The binding site on MIX23 is a helical surface where exposed hydrophobic side chains lie among charged ones, with a basic cluster at one end and acidic residues at the other. A binder has to cover the greasy parts without stranding nearby charges away from water. Everything said here about binding, structures and outcomes alike, comes from computational prediction rather than measurement.

The target sequence is: MATVSVGCGDFLEFQDALKKMRQIDDKIIYMLNTILPTESFKGQVDPTVKCKDLYEQIQSGHKTRELAITRCLNASKEKVKQLKTERDNGNESPQLLKALRKEQNTLRLLQSELNIEEVVKEHTIDVYYNKCRVFYKPPNIQI

The starting design, a 65-residue minibinder with two helices, is: RIKEKIIQLIIELEELIEDLLDRETEEEEEDGDDDDEEDEEEILQDIDRLLQKIETLKRYLREIR

On the binder's first helix, I2 and K5 meet target E122, L9 lies against target N115, I116 and V119, and L16 and L20 extend toward the basic cluster. On the second, binder R49 and K53 pair with target D16 and E113, while binder Y60 covers target V119, V120 and H123. This design is the initial template, the best so far, on which each candidate is built and against which it is judged. All mutations are in the binder.

The first candidate, E12S+R23S+D36Y+I43Y, leaves predicted binding essentially unchanged. Binder R23 hydrogen-bonds to target N105 but sits near the like charges of target R101 and R108. Serine gives up both the bond and the repulsion, which may cancel. The other mutated positions have little or no contact with the target, and the template stays.

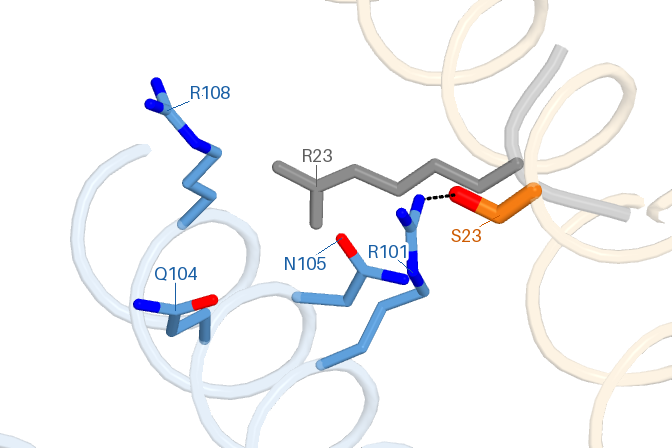
Binder R23S near target R101, N105 and R108, with the old side chain gray, the new one orange and target residues blue, as in all the close-ups. Dashes in these pictures mark polar contacts in a single prediction; the text goes by what most predictions agree on, which may be fewer bonds.

L9I+D31G+D36E+K53R is predicted to impair binding. Binder I9 still touches target N115 and I116 but no longer reaches V119, perhaps because isoleucine branches closer to the backbone. Binder R53 keeps the salt bridge to target E113 and adds a hydrogen bond to the backbone of target Q15, yet remains beside the positive target R22. Positions 31 and 36 make no lasting contact.

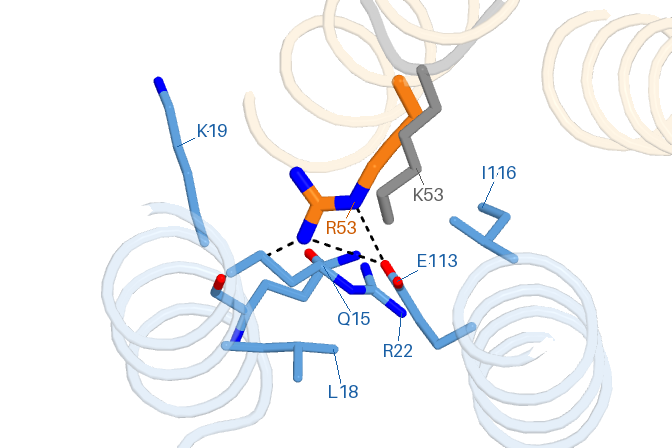
Binder K53R with target Q15, R22, E113 and I116.

With D36P+Y60H, binding is predicted to be severely impaired, and the complex cannot be modelled reliably. Histidine offers a smaller, more polar ring where binder Y60 covers target V119 and V120. Proline could also disturb the start of the second helix, so either mutation may be responsible.

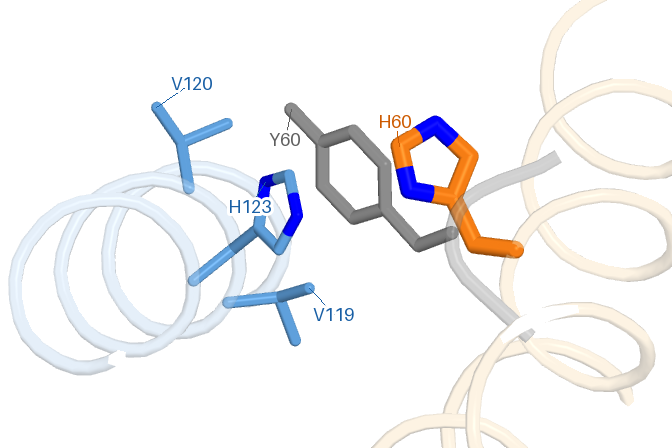
Binder Y60H with target V119, V120 and H123.

I6V+L13I+K53Q+E63D is computed to be unfavorable. Binder Q53 trades the salt bridge with target E113 for a hydrogen bond and sheds the repulsion from target R22. The shorter binder D63 loses the hydrogen bond to target H123, while V6 and I13 keep much the same contacts as before. The cost cannot be assigned to one mutation.

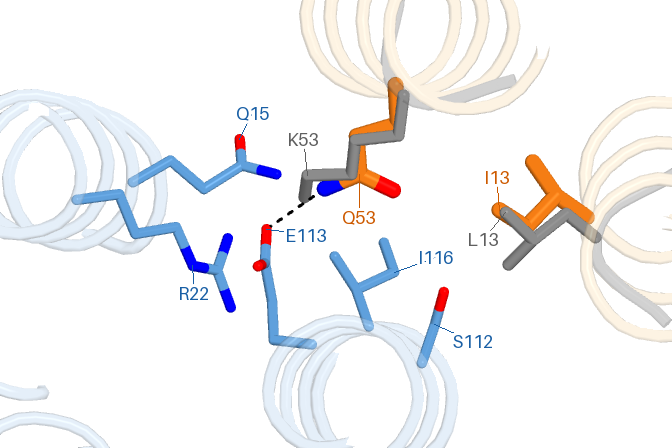
Binder K53Q and L13I with target R22, S112, E113 and I116.

L20M+K53V is predicted to improve binding and becomes the template. Binder M20 rests against hydrophobic target L109, where the leucine lay against polar N105. Binder V53 keeps the contact with target I116 and drops both the attraction to E113 and the repulsion from R22. Elsewhere, binder Q52 bonds to target K19 and binder R59 pairs with target D26, though binder I6 and Y60 slip off target V119. Better matching of nonpolar surfaces is a plausible explanation, with the credit undivided between the two mutations.

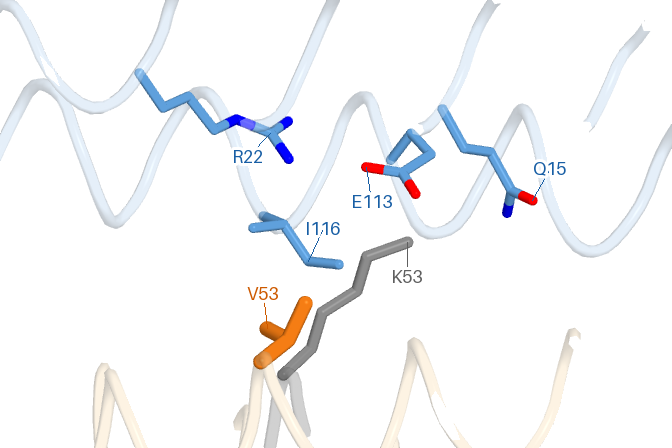
Binder K53V with target Q15, R22, E113 and I116.

K5P+Y60M is computed to be strongly unfavorable and yields no dependable complex. Proline removes the salt bridge from binder K5 to target E122 and puts a helix breaker in the first helix. Methionine replaces the flat ring lying against target V120 and H123 with a flexible chain.

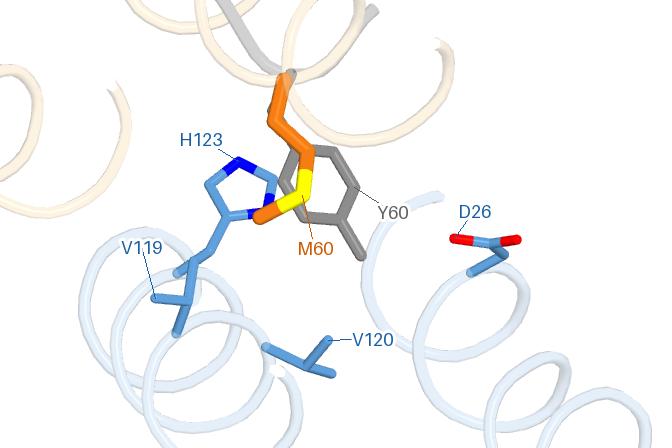
Binder Y60M with target D26, V119, V120 and H123.

A large impairment is also predicted for D39W+Q52W+R59H+E63S, whose position on the target is uncertain. In the template, binder D39, Q52 and R59 make polar links to target K98, K19 and D26 respectively, while binder E63 only grazes target H123. Replacing those links together with bulky rings probably leaves the target's charges poorly partnered.

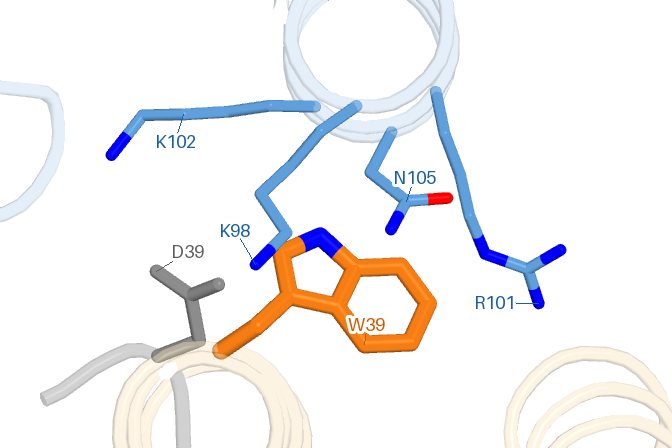
Binder D39W with target K98, R101, K102 and N105.

I2L+K3R+M20F+D46Y is computed to be favorable, and all four mutations are carried into the new template. Binder D46 offered a carboxylate to the hydrophobic target L109, whereas Y46 spans target F11, L12 and L109. Binder F20 touches both N105 and L109 of the target. Binder L2 keeps the contacts of the isoleucine, with target E122, H123 and D126, and binder R3 makes none. Fuller burial of the patch around target L109 is the likeliest source of the gain, although no mutation is tested alone.

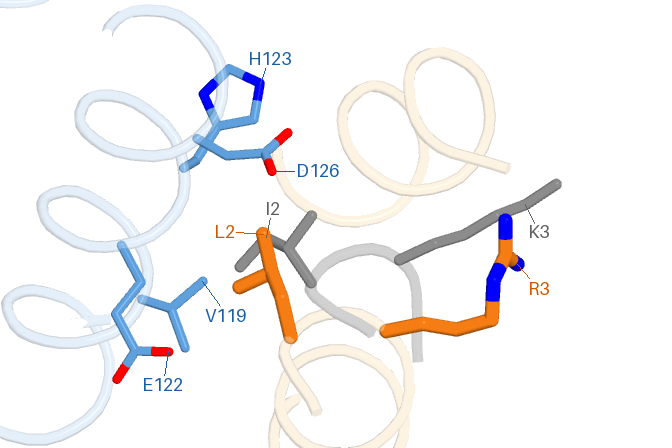
Binder I2L and K3R with target V119, E122, H123 and D126.

For K5E+Q45I+R49L+L50A, the prediction is greatly impaired binding, with no trustworthy docking. Binder E5 would face the like charge of target E122. Leucine at 49 cannot reproduce arginine's hydrogen bond to target Q15 or its salt bridge to target D16, and alanine at 50 removes bulk from against target L109. Binder Q45, which touches target L12, changes too, so several explanations remain open.

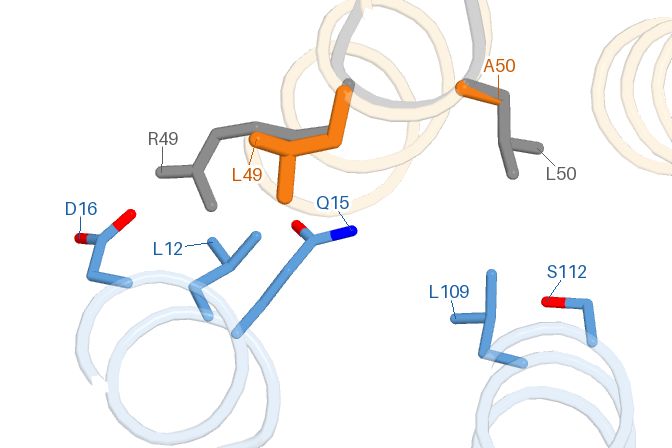
Binder R49L and L50A laid onto the template's pose, with target L12, Q15, D16 and L109.

E27L+R49E+V53Q+Y60F is computed to be about neutral and is not kept. Binder F60 covers target V119, V120 and H123, suggesting that the tyrosine hydroxyl is dispensable. Binder E49 loses target D16 but finds another salt bridge, with target K19. Binder Q53 hydrogen-bonds to target E113 while still touching I116, and binder L27 gives up the salt bridge to target R101. Gains and losses may offset each other.

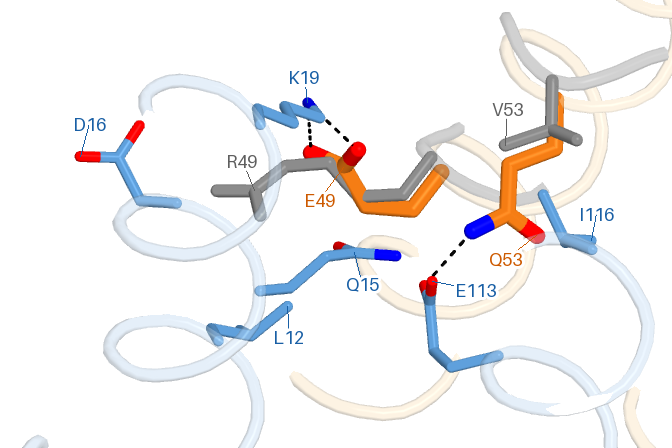
Binder R49E and V53Q with target Q15, D16, K19, E113 and I116.

F20Y+Q45I+Y46L+L57W likewise makes little difference to predicted binding, and the template stands. Binder Y20, I45 and L46 all keep their predecessors' partners, so leucine can also cover target F11, L12 and L109. Binder W57 adds contact with target V119, V120 and H123, but binder I6 and L13 lose target V119 and I116 respectively. The tryptophan may redistribute packing more than it adds to it.

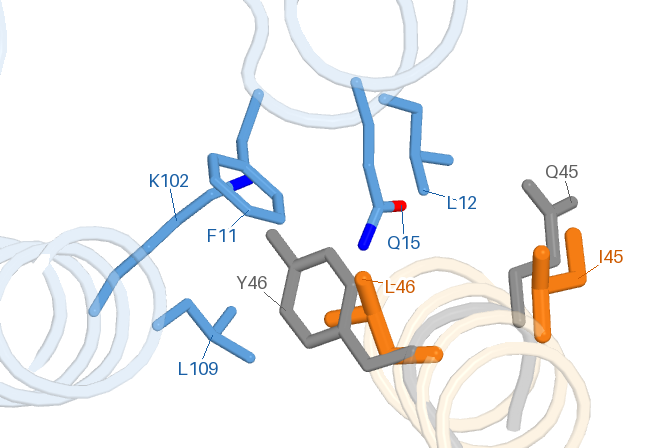
Binder Y46L and Q45I with target F11, L12 and L109.

F20L+D35E+E42F+R49E is predicted to impair binding. Binder L20 keeps target L109 but loses N105. Binder F42 abandons a salt bridge with target K102 to lie against target F11 and L12, binder E35 pairs with target K98, and binder E49 again switches to target K19. Binder L50 also comes away from target L109. Since R49E appeared in a neutral candidate, the smaller residue at 20 or the lost charge at 42 is the more natural suspect.

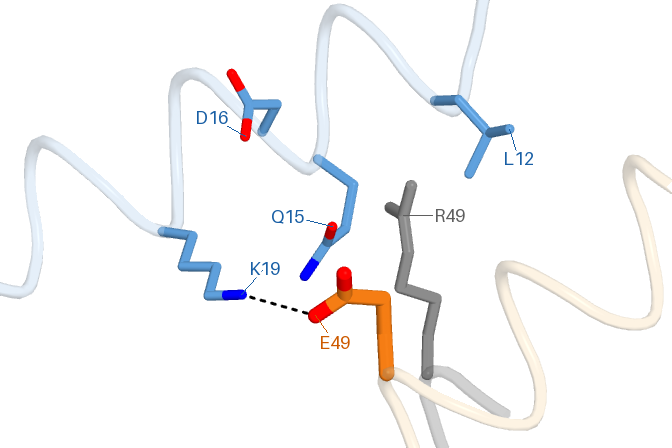
Binder R49E with target L12, Q15, D16 and K19.

L9M+Y46F+Y60R+E63R is computed to be highly unfavorable. The binder is modelled in a different position, with none of the four new side chains holding the target. Binder R60 would bring a charge to the nonpolar surface around target V119, and M9 alters the packing on the same patch. With the whole interface rearranged, little can be learned about the conservative Y46F.

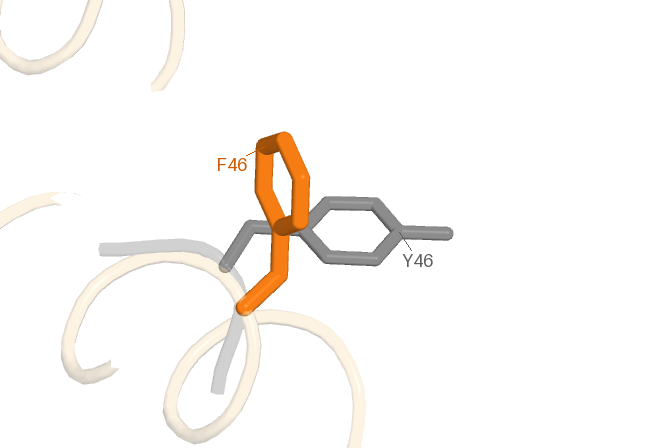
Binder Y46F, with the template superimposed on the candidate.

Predicted binding is heavily impaired by L2S+D36H+E42R+R49K, and the binder again docks differently, with all four positions out of contact. Serine lacks the bulk that binder L2 lays against target E122, H123 and D126. Binder D36 and E42 paired with target K98 and K102, and arginine at 42 would turn attraction into repulsion. Lysine at 49 keeps the charge but has fewer ways to hydrogen-bond.

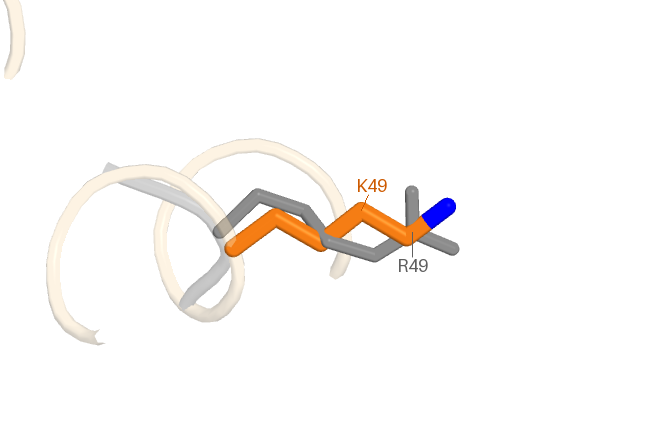
Binder R49K, with the template overlaid on the candidate.

L16Q+D39Y+R49K+Y60S is predicted to impair binding sharply. The binder moves to another arrangement and the mutated residues lose their partners. Binder L16 had leaned on target R108, D39 had paired with target K98, and Y60 had covered target V119 and H123. Losing the ring at 60 fits the earlier results there, while R49K again comes with too many other changes to be judged.

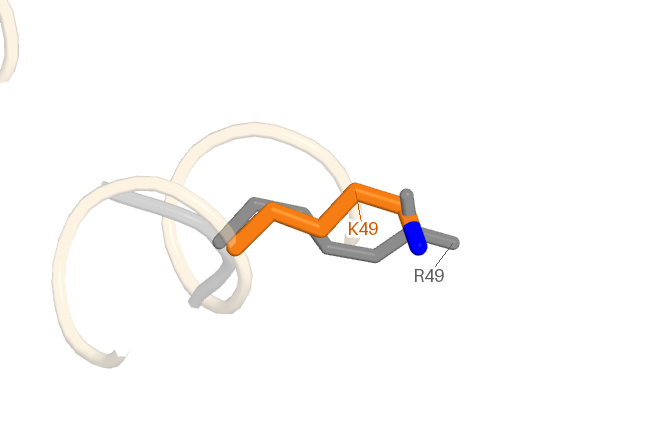
Binder R49K in a superposition of template and candidate.

L9R+E12H+L16E+I64L is computed to be very unfavorable. Binder R9 retains only target N115, leaving I116 and V119. Binder E16 merely brushes target S112 and forms no salt bridge with R108, and binder D19 and F20 lose target R108 and L109 respectively. Binder H12 makes no lasting contact, while L64 gains one with target H123. Placing charges along the hydrophobic face of the first helix probably loosens its fit.

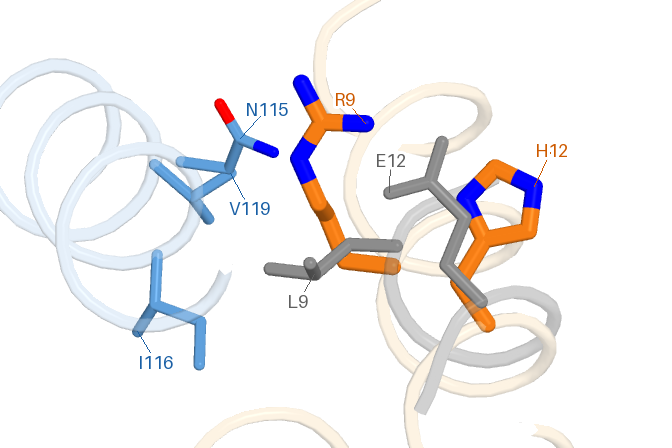
Binder L9R and E12H with target N115, I116 and V119.

L2H+D35Y+Y46L+R49Y brings a large predicted impairment. The binder shifts, none of the mutated residues engages the target, and binder I6 and L16 lose their contacts too. Y46L was tolerated in another combination and binder D35 is peripheral, which points tentatively to the loss of binder L2 or of the polar bonds from binder R49 to target Q15 and D16.

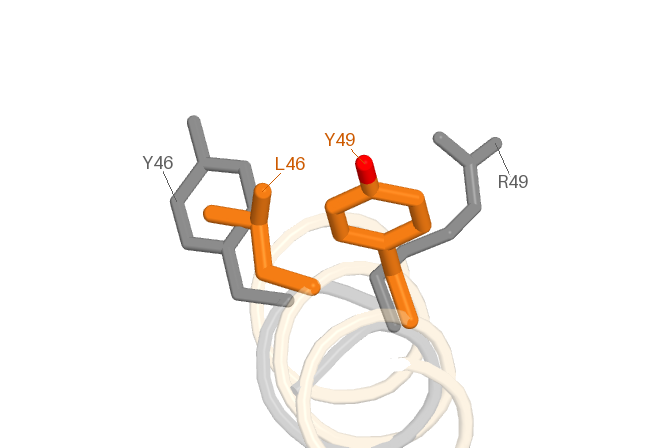
Binder Y46L and R49Y, with the template superimposed on the candidate.

K5R+D36K+Y46N+L50F is computed to be strongly unfavorable, with the binder displaced and all four positions disengaged. Binder N46 is small and polar for the patch of target F11, L12 and L109, and F50 may crowd it. Binder K36 would face the like charge of target K98. K5R preserves the charge opposite target E122, and its role is unclear.

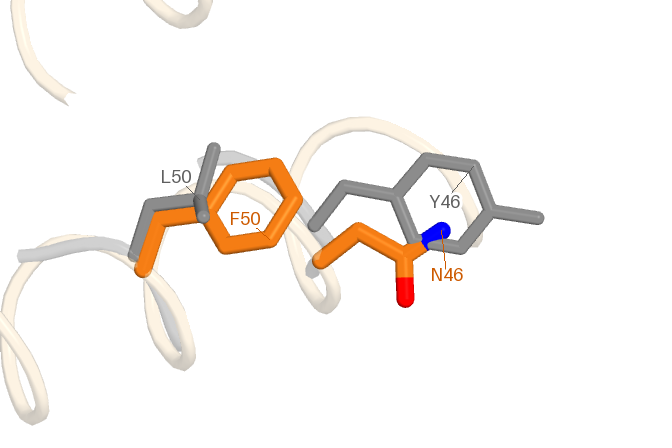
Binder Y46N and L50F, with the template overlaid on the candidate.

The best design overall carries I2L+K3R+M20F+D46Y on top of L20M+K53V, so position 20 ends as phenylalanine. It is predicted to bind better than the starting design, and its interface is modelled with confidence.

Its sequence is: RLREKIIQLIIELEELIEDFLDRETEEEEEDGDDDDEEDEEEILQYIDRLLQVIETLKRYLREIR

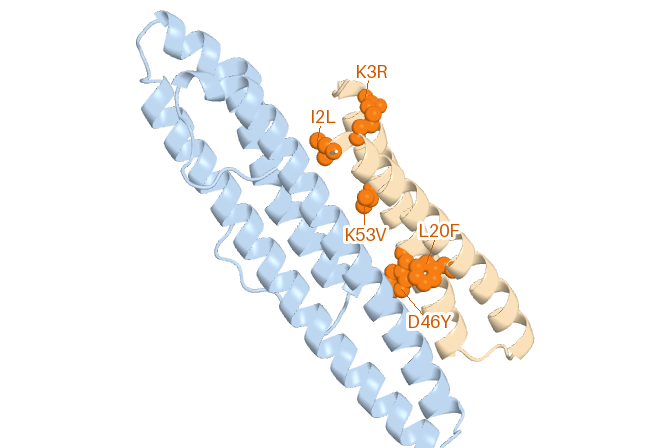
The final complex, with the target pale blue, the binder pale orange and side chains that differ from the start as orange spheres.

The predictions favor a binder that covers two hydrophobic patches, though every preference is inferred from combined mutations. Around target F11, L12 and L109, they favor tyrosine or leucine at binder position 46, an aromatic ring at 20 and leucine at 50. Along target I116, V119 and H123, they favor leucine at binder 9, an uncharged residue such as valine at 53, and tyrosine or phenylalanine at 60. Aliphatic side chains at binder 2 and 16 complete the packing, against the region of target E122 and against target R108.

Around these patches, the favored design matches charges. Binder D19, D36, D39 and E42 face target R108, K98 and K102, binder K5 faces target E122, and binder R49 bonds to target Q15 and D16, although glutamate at 49 can turn to target K19 instead. The predictions argue against proline within the helices, charged or small polar residues on the packing faces, loss of the large aromatic ring at 60, and positive charges opposite the target's basic cluster.